User: What surface does this 66-residue minibinder cover on its target, adenylyl-sulfate kinase from Chitinophagaceae?

Target: MHLLQFTGLSGAGKTTIARSIKTALEAQGQPVAIIDGDVYRKNLCADLGFSAAHRLENIRRLGAVAHGFVCRGSIAIVAAINPYESGRRHMVHAYGARTVWLDCPLEVLQLRDTKGLYRRAALPEGHQEKIYNLTGVNDPYERPAAADLILHTGHESVDASVSRLLDFIRQCPPTRCPEWLRSE

Starting binder: QHHSGGGDDDMNKELAKELIDRMKDYEKKYEEYEKNPDDEEAKEEFKKYFRKFDELLERFLKNVFQ

Folding the sequences together gives this model.
């Protein structure tokens, strides 16, 4: 069983790759849980804003949910921007998480801009549609110092990234979780 | 979205608060177990907290995600 924490800017491919991994592994009988940060901000994390402290607390909550799924016998994927080293370190130290960095250069994300978020971040001050909290533009993103796997999603296809992540999952040691919990 | 006092919305907020509180206990007990994995008392204690957390997580997921 594995707890995987993604990290990467908006638009880097986190949701797409997580869903493709889930489909591939579940076809082979391995349950996979995706803990999507945007989804959980509508419920479990609805009280959290976008301050550094709140972004860290967001990751802490997602990690606990993910570890609960691991202890049920699932592979768990925390699919969130996960912008700070201290948040990533917590997940590693608390739960033995593996860090997967979806590294897409900001320039590529700005050109692709599939959801219009980067255009909205660039709007003039006071514009109704302007956003002020886009990680990597308005808010800090700390590049991972020690990722277990780097997916170069600006250069490689989704299929290539999924294949590399599947190979990584098959090779890495299990996340720390008591085996006796999964049978109950 | 029904933010203004619908029964489901209030219940989901209560479940979220309760789950958040149990996450703190769960995290602490898992850490204590991990430091002493051969200690039967630590194992039984973590098992109790895992069951509480897992039951609450299941209720939360059902109510929030269907």
């Amino acid at each position: 069983m594995h707890l995987l924490q993604f990290t990467g800017l908006s638009g880097a491919g986190k949701t797409t790759i997580a869903r493709s991994i889930k489909t591939a592994l579940e076809a082979q009988g391995q349950p996979v849980a995706i803990i999507d940060g945007d989804v959980y901000r509508k419920n479990l994390c609805a009280d959290l804003g976008f301050s550094a402290a709140h972004r860290l607390e967001n990751i802490r909550r997602l990690g606990a949910v993910a570890h609960g799924f691991v202890c049920r016998g699932s592979i768990a994927i925390v699919a969130a921007i996960n912008p700070y080293e201290s948040g990533r370190r917590h997940m590693v130290h608390a739960y033995g998480a593996r860090t997967v960095w979806l590294d897409c250069p900001l320039e590529v994300l700005q050109l692709r801009d599939t959801k219009g978020l980067y255009r909205r971040a660039a709007l003039p001050e006071g514009h109704q549609e302007k956003i002020y909290n886009l990680t990597g533009v308005n808010d800090p993103y700390e590049r991972p110092a020690a990722a277990d796997l780097i997916l170069h999603t600006g250069h490689e296809s989704v299929d290539a990234s999924v294949s590399r992540l599947l190979d990584f999952i098959r090779q890495c040691p299990p996340t720390r979780c008591p085996e006796w919990l999964r049978s109950e | 979205q029904h933010h203004s006092g619908g029964g489901d919305d209030d219940m989901n907020k209560e479940l979220a608060k309760e789950l958040i509180d149990r996450m703190k206990d769960y995290e602490k007990k898992y850490e204590e177990y991990e430091k002493n994995p051969d200690d039967e008392e630590a194992k039984e204690e973590f098992k109790k907290y895992f069951r509480k957390f897992d039951e609450l997580l299941e209720r939360f997921l059902k109510n929030v995600f269907q």

Expert: Two binder helices cover the target helix running from Arg60 to Arg72, reaching the target's Leu44 loop on one side and its Trp180 region on the other. All structures and binding outcomes here are computed, not measured.

User: As a first step, does the binder swap K43R weaken or strengthen the association?

Expert: It is predicted to strengthen it, and this variant becomes the current lead. Both lysine and arginine rest against target Trp180, so that contact alone does not explain the gain. New packing elsewhere, including binder Glu27 against target Ala94 and Tyr95, may contribute.

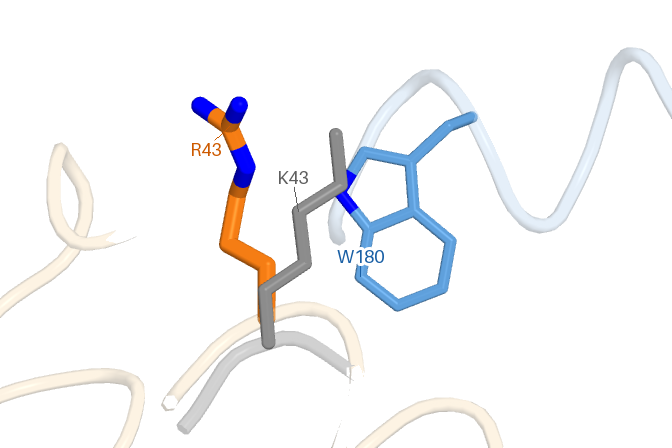
K43R beside target Trp180, with the old side chain gray, the new one orange and target residues blue. These views use one predicted model apiece and draw its polar contacts as dashes; some don't hold up in repeat predictions, and the text doesn't count them.

User: Would A16R, F53L and F60W together hurt the binder's grip?

Expert: Yes, predicted binding is much weaker. Binder Arg16 adds a hydrogen bond to the target's Asn43 backbone, and Trp60 keeps the old loop contacts, but Leu53 hardly reaches target Ala64, where phenylalanine packs. No single swap can be blamed.

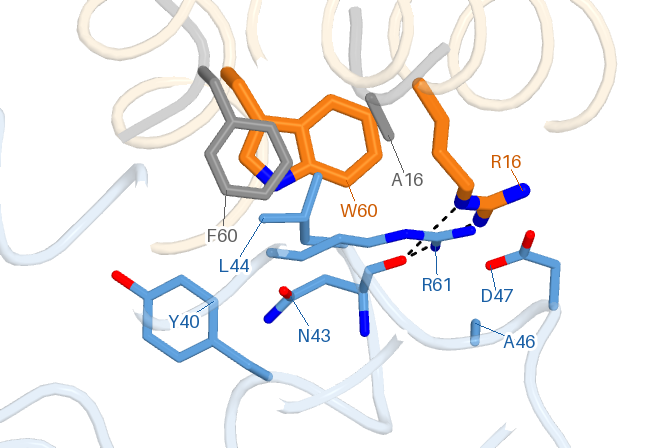
A16R and F60W near target Asn43, Leu44 and Asp47.

User: Relative to the current lead, is M23E tighter or looser?

Expert: Looser, in the prediction. Binder Met23 touches target Leu44, Arg61 and Ala64, while glutamate keeps only the last two. A charge probably suits this partly nonpolar site poorly, despite the nearby arginine.

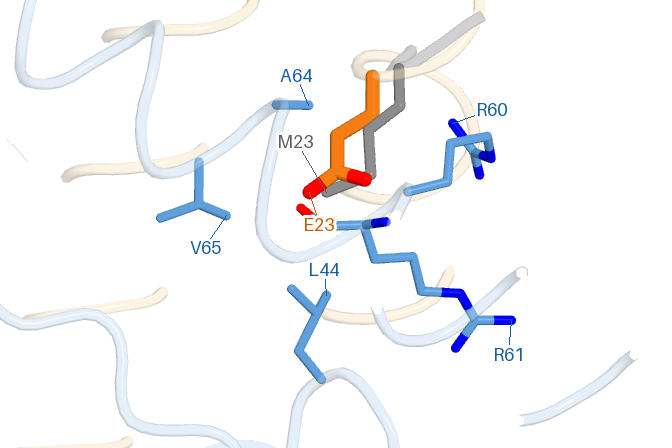
M23E among target Leu44, Arg61 and Ala64.

User: Is L61T worth synthesizing for tighter binding?

Expert: Probably not, as predicted binding is about the same. Threonine only grazes target Phe69, which leucine packs against. Binder Leu57 picks up contact with that ring, perhaps compensating.

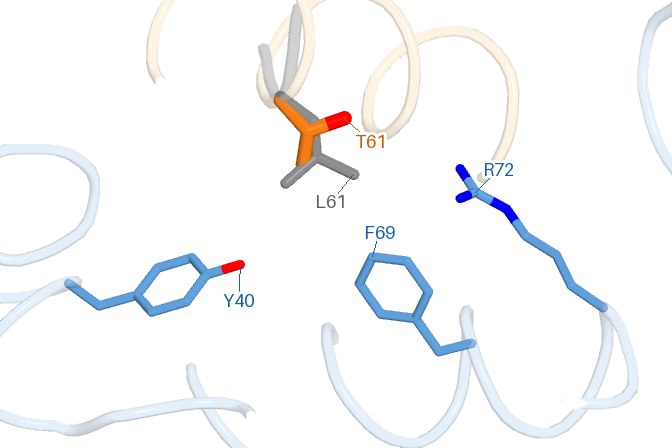
L61T near target Tyr40 and Phe69.

User: Does a variant with D54M, E58L and F60Y bind more tightly than the current lead?

Expert: Yes, it is predicted to, and all three swaps carry forward with K43R. The binder gives up its salt bridges to target Arg72. In exchange, its Met54 lies against target Gly68 and Arg72, and its Leu58 against target Phe69. Binder Tyr60 retains the loop packing and adds a hydrogen bond to the target's Leu44 backbone. Nonpolar coverage or the new bond could be responsible, but this step does not separate them.

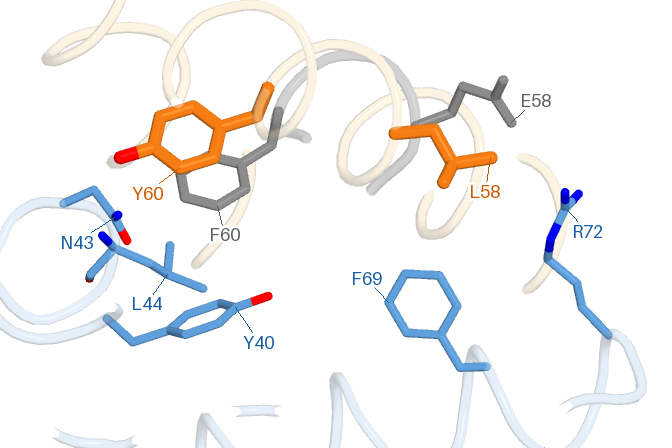
F60Y and E58L with target Asn43, Leu44, Phe69 and Arg72.

User: Does F65L weaken or strengthen the association?

Expert: Neither, by the prediction, so the current lead stays. Leucine only brushes target Val39, where phenylalanine packs, suggesting that this contact near the binder's end matters little.

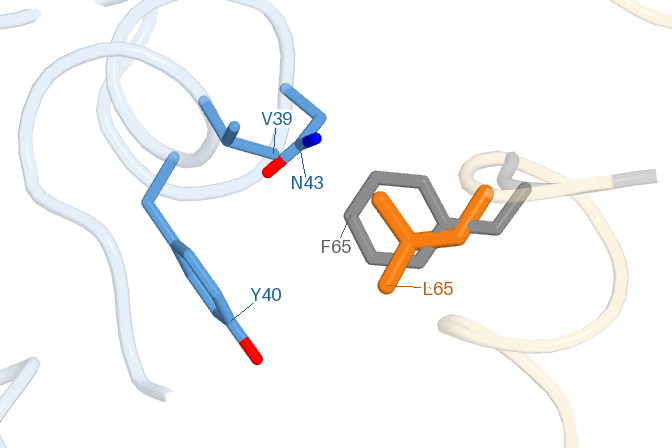
F65L near target Val39, Tyr40 and Asn43.

User: Would E34V hurt the grip?

Expert: No, binding is expected to hold steady, though the swap is not kept. Valine loses the salt bridge to target Arg176, which therefore seems dispensable.

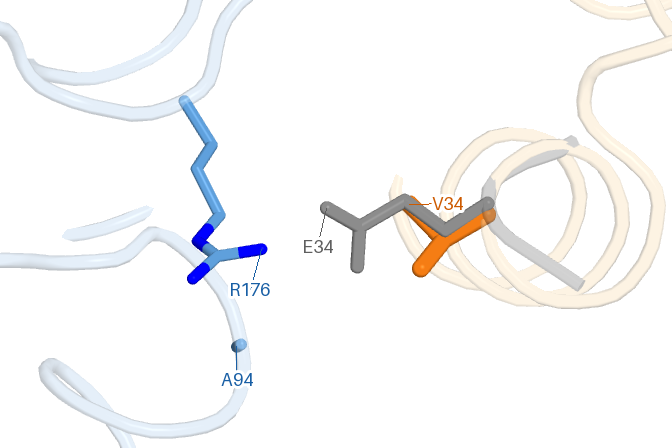
E34V near target Ala94 and Arg176.

User: Is the combination of D9K, M23E and F65M tighter or looser than the current lead?

Expert: Looser, as modelled. Binder position 9 makes no stable target contact either way, and its Met65 touches target Val39 and Tyr40. Binder Glu23 keeps methionine's contacts with target Arg61 and Ala64, yet its charge is the likeliest cause, since M23E alone also does worse.

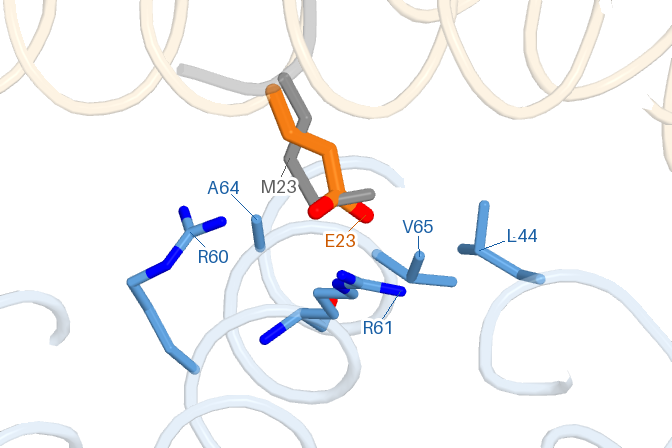
M23E beside target Arg60, Arg61 and Ala64.

User: Is L58W worth making if I want tighter binding?

Expert: No, it is predicted to bind far worse. Tryptophan keeps the contact with target Phe69 and adds Arg72, while binder Phe50 loses target Gly68. The bulky ring may disturb nearby packing, but the contacts hardly explain so large a drop.

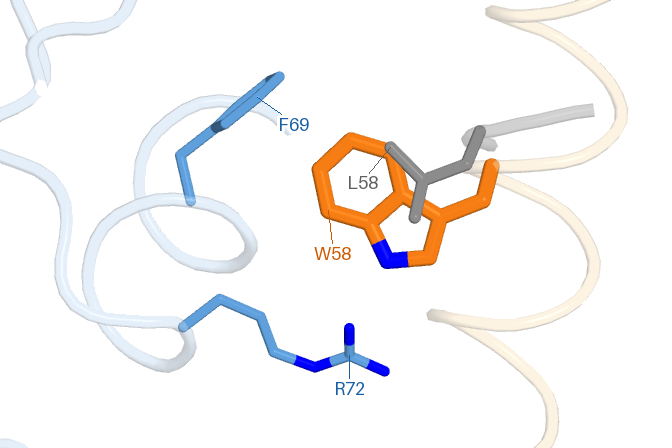
L58W beside target Phe69 and Arg72.

User: Does F50Y bind more tightly than the current lead?

Expert: No, about as tightly in the prediction, so phenylalanine stays. Both rings sit against target Gly68, Cys71 and Leu181. Tyrosine gains a hydrogen bond to the target's Gly68 backbone and loses contact with Arg72, possibly an even trade.

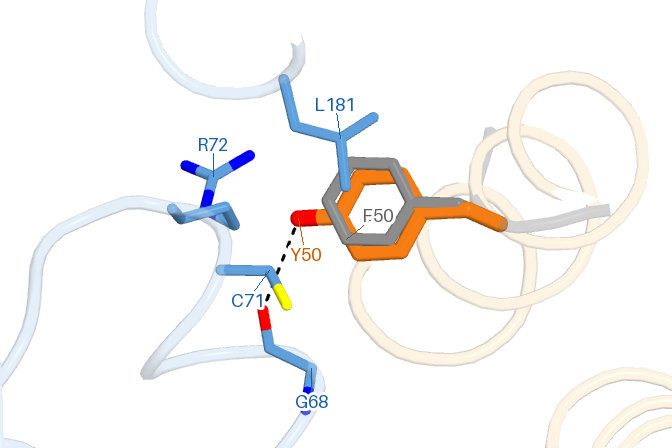
F50Y among target Gly68, Cys71, Arg72 and Leu181.

User: Do M23E, E27P and F50Y together weaken or strengthen the association?

Expert: They are predicted to weaken it greatly. The binder cannot be placed reliably, so its new contacts are unknown. Proline cannot form binder Glu27's salt bridge to target Arg60 and may distort the first helix, compounding the unfavorable M23E.

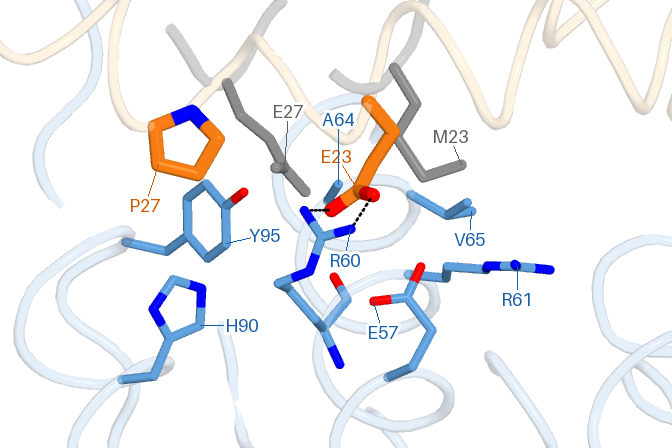
M23E and E27P with target Arg60, Arg61 and Ala64.

User: Would Y30R, Y33Q and E34P hurt the grip?

Expert: Yes, modelled binding weakens. Binder position 30 loses target His67 and moves its hydrogen bond from the target's Arg176 backbone to that of Ala94. Binder Gln33 only skims target Trp180, whereas tyrosine covers both it and Pro178. The salt bridge to target Arg176 also goes, but E34V tolerates that, so lost aromatic packing or helix strain from proline seems more likely.

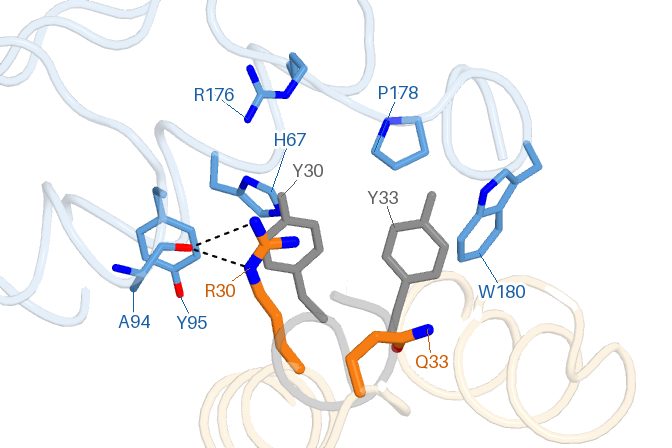
Y30R and Y33Q near target His67, Tyr95, Pro178 and Trp180.

User: With Y30S, R43L and K47R, is the binder tighter or looser than the current lead?

Expert: Much looser, the prediction says. Binder Ser30 loses target His67 and Arg176, and binder Leu43 touches target Pro178 instead of Trp180. Binder Arg47 keeps neither lysine's packing against target Trp180 nor its salt bridge to Glu184. These losses may add up to loosen this end of the interface.

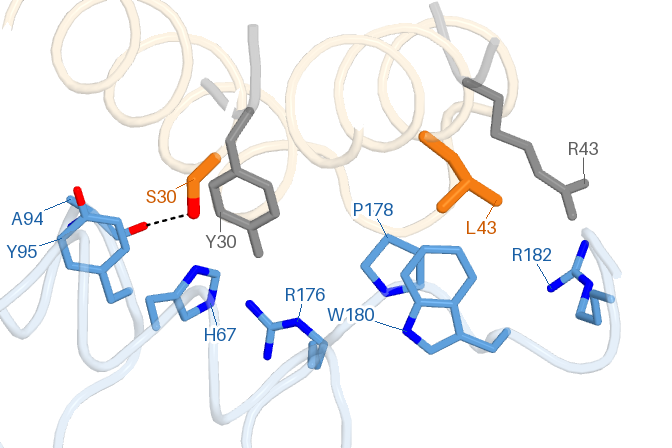
Y30S and R43L near target His67, Tyr95, Pro178 and Trp180.

User: Is L19D worth synthesizing for a tighter binder?

Expert: No, it is expected to bind worse. Aspartate gives up leucine's contact with target Leu44, and binder Ile20 loses its packing too. This nonpolar patch probably needs a nonpolar partner.

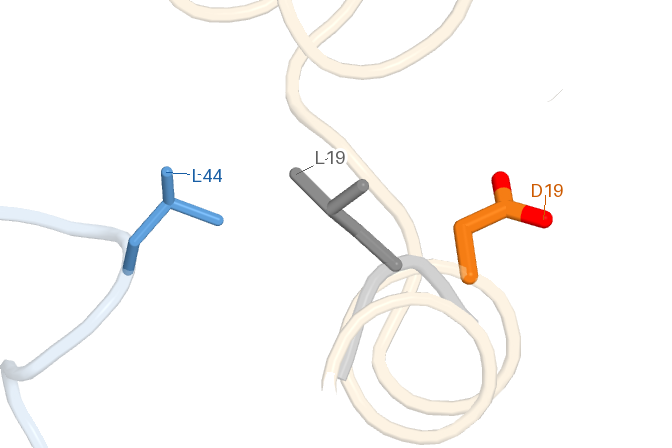
L19D near target Leu44.

User: Does a variant with K47W, M54I and Y60S bind more tightly than the current lead?

Expert: No, far less tightly by prediction, with no dependable bound arrangement. The swaps replace the binder's salt-bridge partner for target Glu184, its methionine against target Gly68 and Arg72, and its ring on the target's Leu44 loop. Their separate effects are unknown.

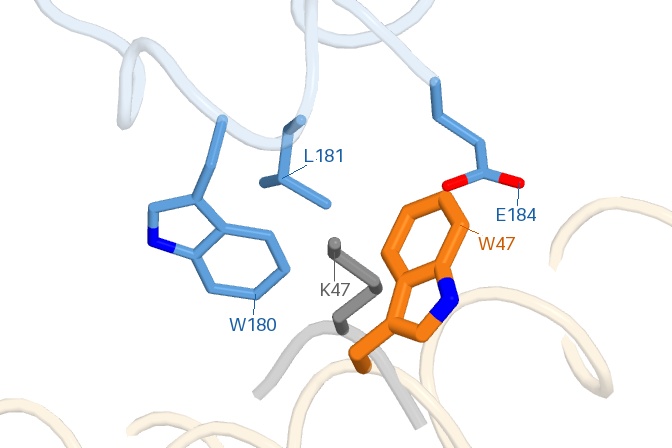
K47W with target Trp180, Leu181 and Glu184.

User: Does Y26F weaken or strengthen the association?

Expert: It weakens predicted binding sharply. The ring still touches target His67, but without the hydroxyl its hydrogen bond to that residue is gone. As only that group is removed, the bond appears important.

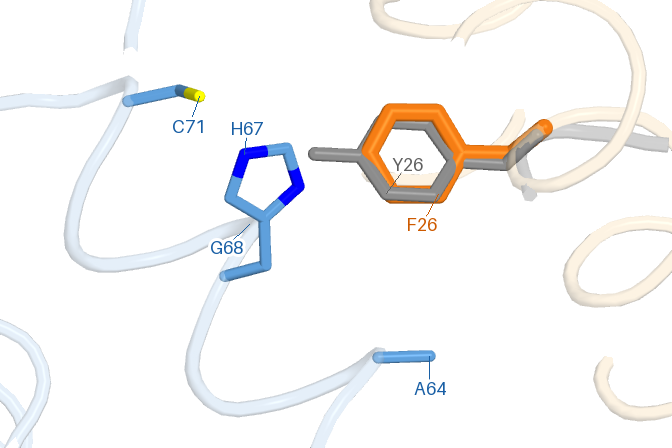
Y26F beside target Ala64, His67, Gly68 and Cys71.

User: Which design is best overall?

Expert: The lead from the fifth step, carrying K43R, D54M, E58L and F60Y. It is predicted to bind better than the starting design, with a confidently modelled interface.

Final binder: QHHSGGGDDDMNKELAKELIDRMKDYEKKYEEYEKNPDDEEAREEFKKYFRKFMELLLRYLKNVFQ

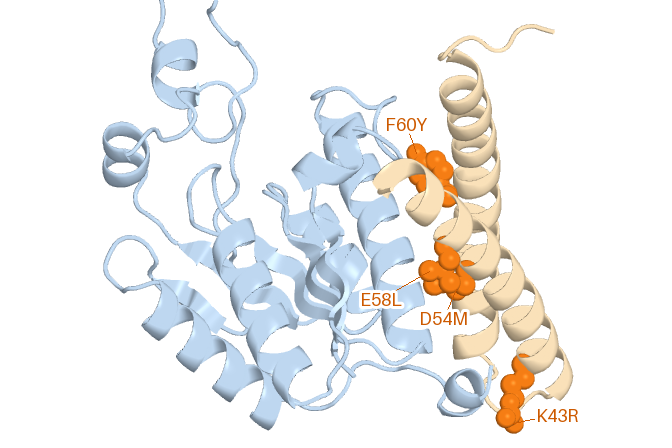
The final complex, with the target pale blue, the binder pale orange and the side chains from K43R, D54M, E58L and F60Y as orange spheres.

User: What does this target want from a binder?

Expert: Among single swaps, the predictions favor binder Tyr26 for hydrogen bonding to target His67, nonpolar Leu19 and Met23 for the target's Leu44, Arg61 and Ala64 patch, and arginine over lysine at binder position 43, beside target Trp180.

Evidence from grouped swaps favors binder Met54 and Leu58 over the target's central helix, and binder Tyr60 on its Leu44 loop. It also supports keeping the binder's aromatic Tyr30, Tyr33 and Phe53, and its Glu27 and Lys47 for salt bridges to target Arg60 and Glu184.

Binder positions 34, 50, 61 and 65 tolerate the single swaps tried, without gain. The predictions disfavor acids at binder positions 19 and 23, tryptophan at 58, loss of the hydroxyl at 26 and, less certainly, proline in the first helix.